Biochemist: What are the two sequences?

Structural biologist: The target is a DUF3168 domain-containing protein from Lysinibacillus: MALPFIELQRAVYQRLSNDAALLNLVAGVYDHVTEDTPFPFVYLGEPILNIDQEVKIEEIAEETIAIHVYHNQATSGEYGNKKVYEIIEAIHEALRYKMAIQSYEILQVTPREPRVLDDIDNVQKHGVITYKYKLLKTK

The starting design is a 79-residue minibinder: LYDLIRAFFSRDLDAEDWLDALPQLMQKYSIEDVVDALYEYFKSGGGSGSNFAFYSKDEILRIFRRLPRIFRRRRRRRQ

A model of the two together, with the target as the first chain:
């Protein structure tokens, strides 16, 4: 029932997967990962659906996308948060340009402050940046 | 008009801003004047979180012309 969320998720995935600056920093951009996925990488998981049904605003939809960055400090020889923030900056640059999807016009994109989380073993770093999209139905 | 646009688009806009307040502004000043002011604001570096920063004026106009139609439709439904 949330078809618009699929279009936006796909568009974000395609934009990140084709961005040369980001691809120079990561092994890949993935929507599915395993224990064998090479570090560092960007992960777009399942979209988080905000079911917001207001009859008065059915023409406006809102979707939040969380983008995850994983870095393994032991394999890279780089420690600290620098690499994760470099990747987050590249994500931000890739997504600030105009993006088109079929069923909606993108009216506004609001980034949330990124967070970097320590892994349990201090070997992996996990970054999260979140974008809120305001969408207007085309029809 | 520009100062109103700057105040308006310097914040995160909710659905009522897009579907009610902005159409009313476009009735008062015209769609073309509102889009002209908005285009200047984004090209000057304003509204860094807005998708419109890389849009042409014509692309913004196409989107904004839909808002008055939606506004009128919403008013009919409220009867």

Biochemist: Where does the binder sit?

Structural biologist: Its loops lie along the target strand from E105 to P111 and reach the neighboring R96, Y97 and K98. Its second and fourth helices meet the target around I57 to I60, with the fourth extending to T138. All the structures and binding effects we discuss are inferred by computation, not observed.

Biochemist: What does P68L, in the fourth helix, do?

Structural biologist: It is predicted to stabilize the complex, and this design becomes the current lead. Neither residue keeps steady contact with the target, although binder W18 and S48 newly engage target Q108. Proline lacks a backbone NH and disrupts helices, so leucine may help indirectly by firming up the fold.

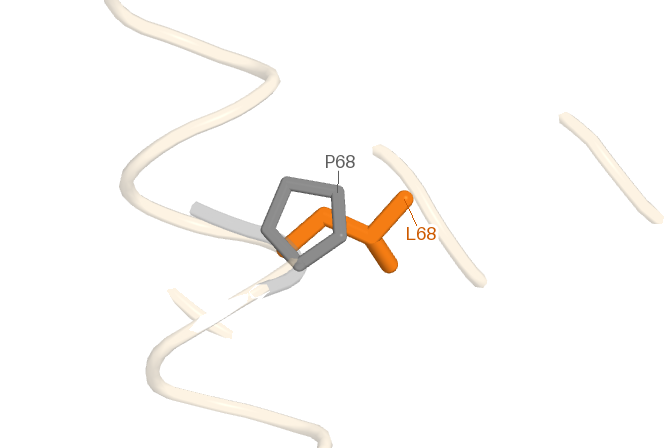
P68L, with no target residue near enough to draw; close-ups show old side chains in gray, new ones in orange and target residues in blue. The close-ups each come from a single predicted structure, whose polar contacts are dashed; the text goes by what most predictions agree on, which may be fewer bonds.

Biochemist: And W18F in the second helix, with N51F in the long loop?

Structural biologist: The calculation strongly disfavors them. In the current lead, W18 rests against target L107 and Q108, and N51 hydrogen-bonds to the backbone of target I106. With both replaced, the binder cannot be placed reliably, and neither change can be singled out.

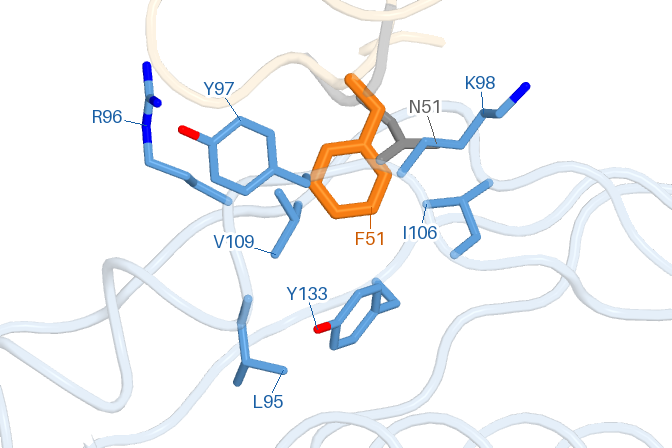
N51F with target L95 to K98, I106 and V109.

Biochemist: What about N51T and F54I, both in that loop?

Structural biologist: They are predicted to destabilize the complex. Threonine loses the bond to target I106 and only grazes R96, while isoleucine gives up most of the ring's contact with target Y97 and K98. These shorter, branched side chains may lack the reach.

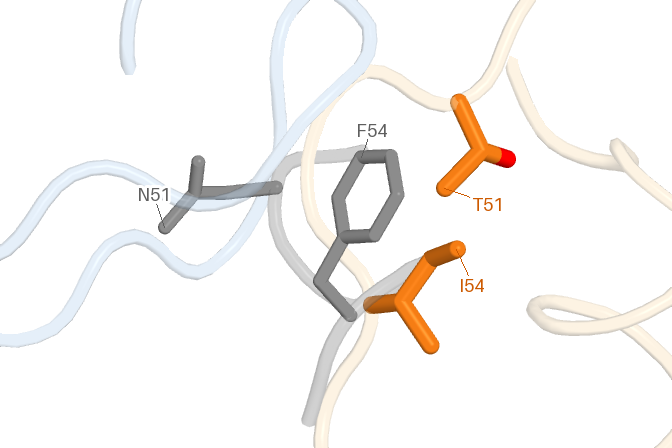
N51T and F54I, with the old binder overlaid on the new pose and no target residue near enough to draw.

Biochemist: How do R66E and I70K fare in the fourth helix?

Structural biologist: They are heavily disfavored, and no dependable pose emerges. R66 normally lies against target L136 and T138, and I70 against target E59. Lysine might seem a good partner for that glutamate, but any benefit is invisible alongside the charge reversal at 66.

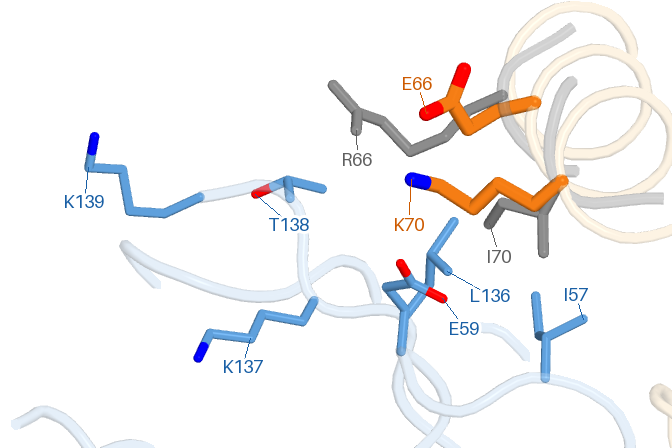
I70K and R66E with target I57, E59 and L136 to K139.

Biochemist: What of A15G in the second helix and R74L in the fourth?

Structural biologist: The prediction is a less stable complex. Leucine keeps the arginine's contact with target I57, but glycine removes the methyl group that nestles against target I57 and I60. Binder L19 also leaves I57, so the second helix may loosen, as helices often do with glycine.

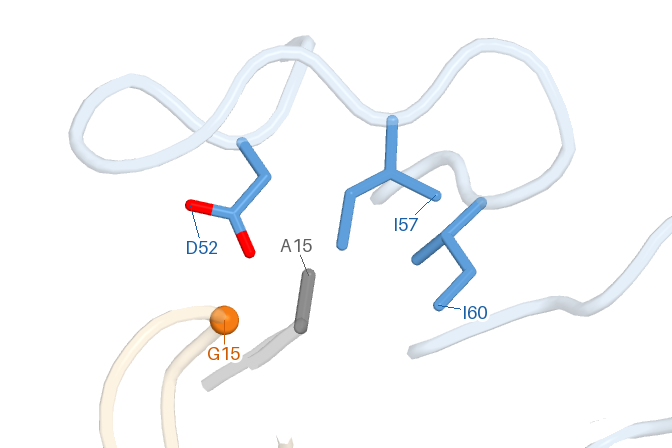
A15G with target D52, I57 and I60.

Biochemist: Suppose we take S48Y, in the long loop, with R74Y?

Structural biologist: The calculation favors this design, making it the current lead. Serine offers a backbone hydrogen bond to target Q108, whereas Y48 settles among target H92, L95, R96, V109, P111 and Y131 and hydrogen-bonds to H92. Tyrosine suits such a largely nonpolar pocket with a polar partner in reach. Y74 keeps target I57, and adds K56 and a hydrogen bond to the E58 backbone. Either tyrosine could contribute.

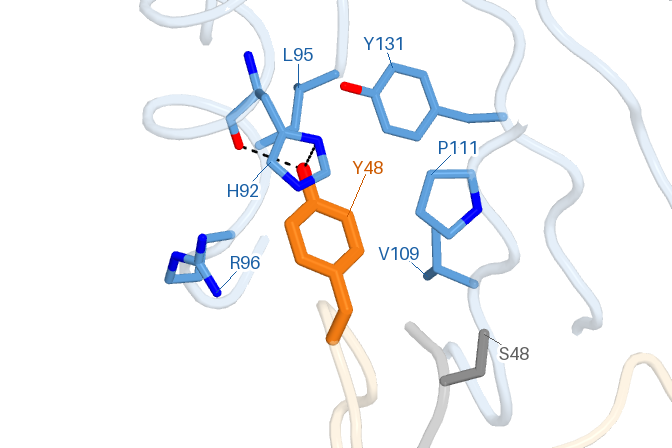
S48Y with target H92, L95, R96, V109, P111 and Y131, the old binder overlaid on the new pose.

Biochemist: What do W18F and N51F do in this background?

Structural biologist: They are predicted to destabilize the complex greatly. F18 does not keep tryptophan's hold on target L107 and K134. F51 touches target L107 but loses asparagine's hydrogen bonds to E105 and I106. The pose shifts, and new salt bridges to target K134 apparently do not compensate.

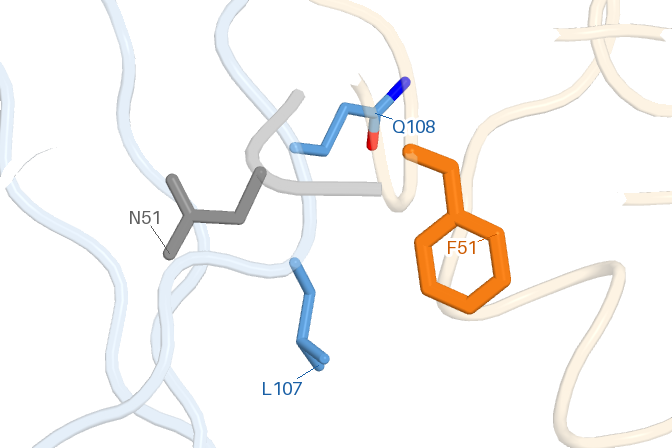
N51F with target L107 and Q108, the old binder overlaid on the new pose.

Biochemist: And the loop changes R11T and F52L?

Structural biologist: This pair is predicted to stabilize the complex and joins the current lead. T11 keeps the hydrogen bond to target Q108, which uses the binder's backbone, and L52 touches target L107 more lightly than phenylalanine does. Those contacts don't explain the gain. The second helix may sit better, since binder A15, W18 and L19 pick up target E62, Q108 and I57, respectively.

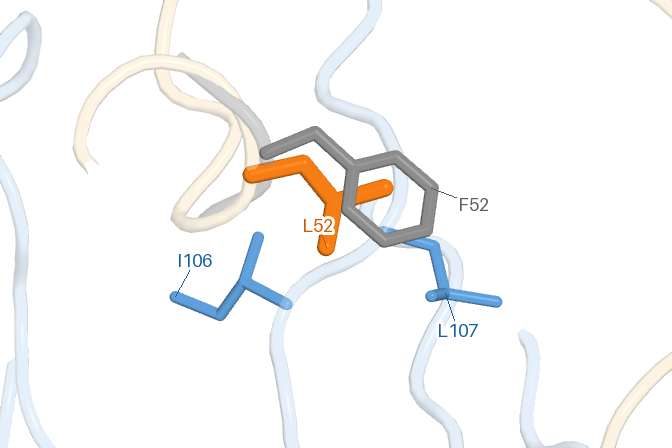
F52L with target I106 and L107.

Biochemist: What does N51F do alone?

Structural biologist: The calculation comes down strongly against it. N51 pairs backbone to backbone with target I106, and also hydrogen-bonds to E105 and the M99 backbone. Phenylalanine lies against target R96, Y97, K98 and V109 but keeps none of those bonds. The site seems to need asparagine's compact amide, which both donates and accepts hydrogen bonds.

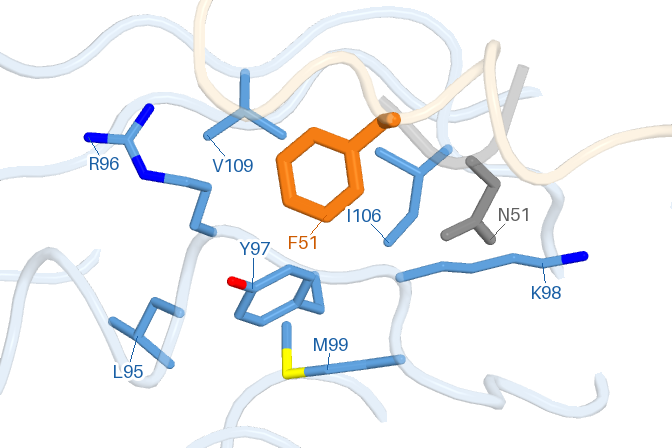
N51F with target L95 to M99, I106 and V109.

Biochemist: And N51F with A15T?

Structural biologist: A large destabilization is predicted. Where alanine bonds to target E62 through its backbone, threonine hydrogen-bonds to Q53, E62 and K134. But F51 loses the asparagine's bonds, and its backbone pairs with target L107 instead of I106. Since N51F alone is so costly, this says little about threonine.

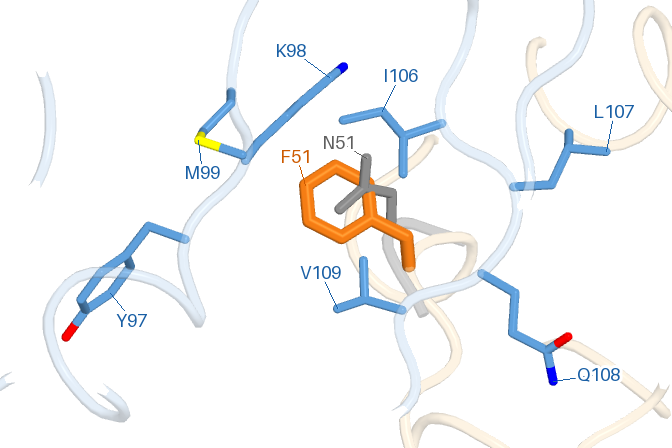
N51F with target Y97 to M99 and I106 to V109, the old binder overlaid on the new pose.

Biochemist: How about F9P, in the first helix, with W18F?

Structural biologist: That design is strongly disfavored and has no trustworthy placement. The F9 backbone ordinarily hydrogen-bonds to target Q108, and W18 spans target L107, Q108 and K134. Proline could distort the helix, and the smaller ring could leave a gap, but their effects cannot be separated.

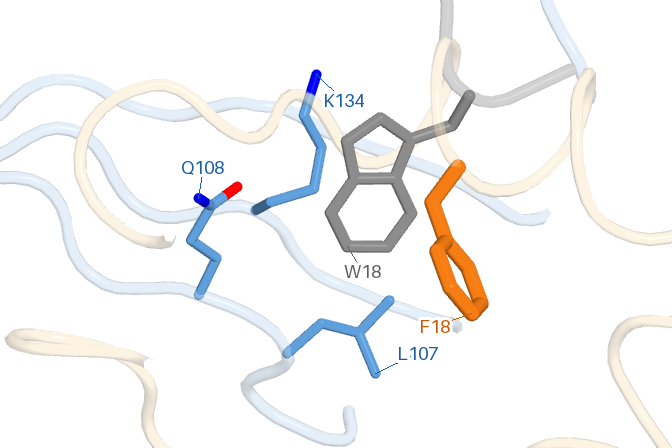
W18F with target L107, Q108 and K134.

Biochemist: What happens with A15D and Y48D?

Structural biologist: They are predicted to destabilize the complex, despite salt bridges from D15 to target K134 and from D48 to target R96. D15 also brings negative charge close to target E62, alanine's former partner, and D48 leaves most of the tyrosine's pocket empty. Those costs probably outweigh the ion pairs.

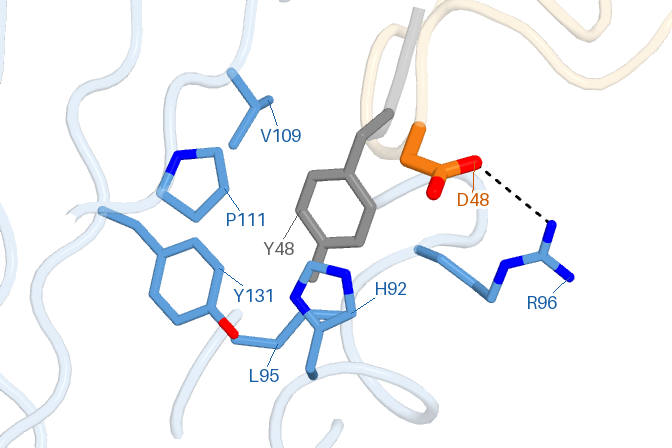
Y48D with target H92, L95, R96, V109, P111 and Y131.

Biochemist: And F54G by itself?

Structural biologist: The calculation disfavors it. The ring's contact with target Y97 and K98 disappears, and binder N51 and Y55 also let go of K98. F54 probably both covers this surface and steadies its own loop, which flexible glycine cannot do.

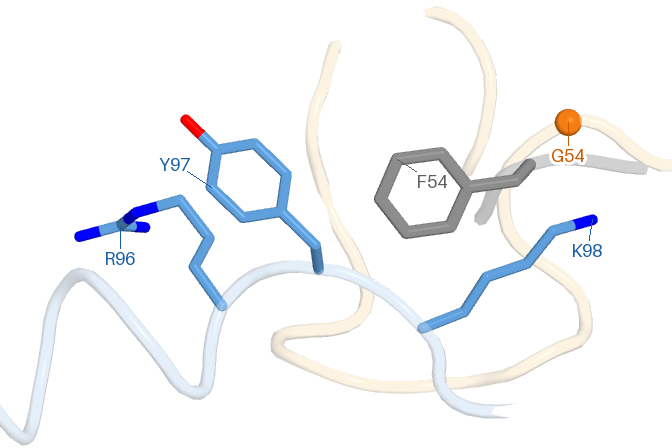
F54G with target R96, Y97 and K98.

Biochemist: What about N51R with Y74N?

Structural biologist: Predicted stability falls sharply, and the binding pose becomes uncertain. Arginine can hydrogen-bond but may be too long for asparagine's place between target M99, E105 and I106. Position 74 simultaneously loses the ring that meets target I57, so either change may be responsible.

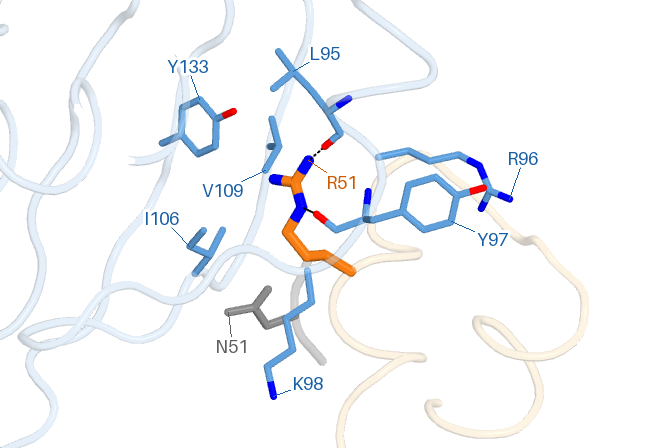
N51R with target L95 to K98, I106, V109 and Y133.

Biochemist: And A15F with L67H, in the fourth helix?

Structural biologist: These are strongly disfavored by the calculation. F15 trades the backbone bond to target E62 for contact with Q53, I57 and I60, while binder F71 loses those same isoleucines, which suggests crowding. The more polar H67 keeps target L136 but exchanges leucine's contact with L107 for I60.

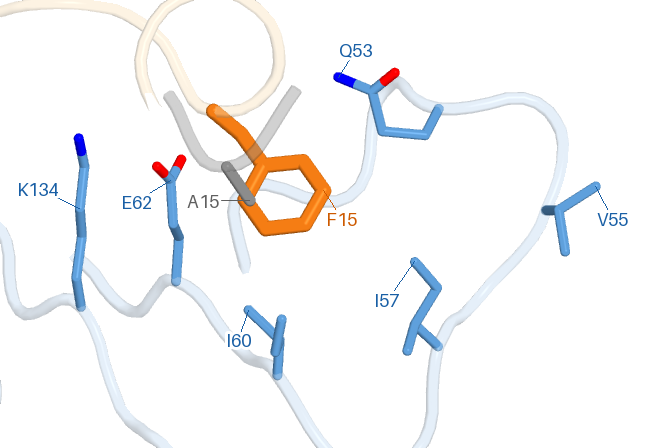
A15F with target Q53, V55, I57, I60, E62 and K134.

Biochemist: What if Y48S accompanies N51F?

Structural biologist: The complex is predicted to be much less stable. Serine leaves the pocket by target H92 and merely brushes Q108 to T110. F51 touches target Y97 to M99, I106 and V109, again without asparagine's hydrogen bonds, so serine's own share of the loss is unclear.

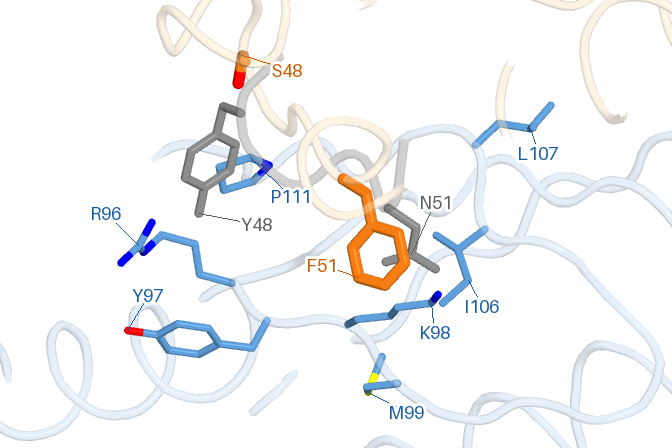
N51F and Y48S with target R96 to M99, I106, L107 and P111, the old binder overlaid on the new pose.

Biochemist: How does L52A do alone?

Structural biologist: It is predicted to destabilize the complex severely, although leucine only skims target I106 and L107. Alanine meets target Y97 instead, and binder Y48 loses its hydrogen bonds to target H92. A sizeable nonpolar side chain here probably keeps the loop in register.

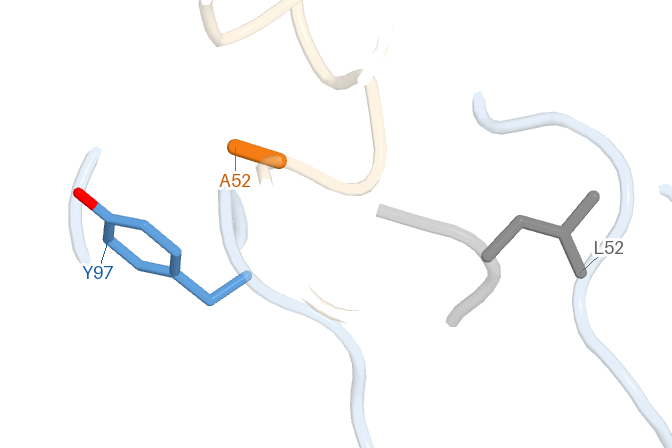
L52A with target Y97, the old binder overlaid on the new pose.

Biochemist: And the loop changes D14S and A53R?

Structural biologist: The calculation favors them, and both enter the current lead. Like aspartate, S14 only brushes target E62 and K134, and R53 gains a faint contact with target R96 that alanine lacks. Removing negative charge near E62 might help, but such light contacts don't establish a cause.

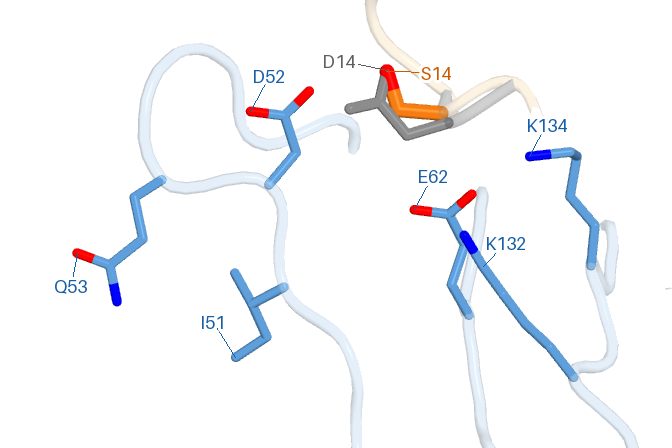
D14S with target I51 to Q53, E62, K132 and K134.

Biochemist: Which design is best overall?

Structural biologist: That last one, carrying R11T, D14S, S48Y, F52L, A53R, P68L and R74Y. It is predicted to form a far more stable complex than the start, with a confidently modelled interface: LYDLIRAFFSTDLSAEDWLDALPQLMQKYSIEDVVDALYEYFKSGGGYGSNLRFYSKDEILRIFRRLLRIFRRYRRRRQ

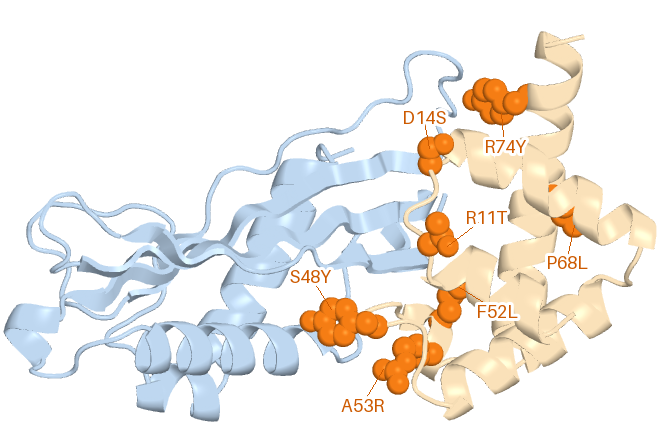
The final complex, with the target in pale blue, the binder in pale orange and changed side chains as orange spheres.

Biochemist: So what does this target want from a binder?

Structural biologist: The predictions favor a well-supported loop along its E105 to P111 strand. That means asparagine at binder position 51, bonding to target M99, E105 and I106, a substantial nonpolar residue such as leucine at 52, and an aromatic ring at 54 over target Y97 and K98. They also favor leucine over proline at 68, within the helix.

On evidence from paired changes, they favor tyrosine at 48 in the pocket by target H92, tyrosine at 74 beside target I57, and keeping small A15, broad W18 and the fourth helix's R66, L67 and I70.

The clearest things to avoid are phenylalanine at 51, alanine at 52 and glycine at 54. More tentatively, the predictions argue against bulk or negative charge at 15, and against trading a filled pocket for a salt bridge.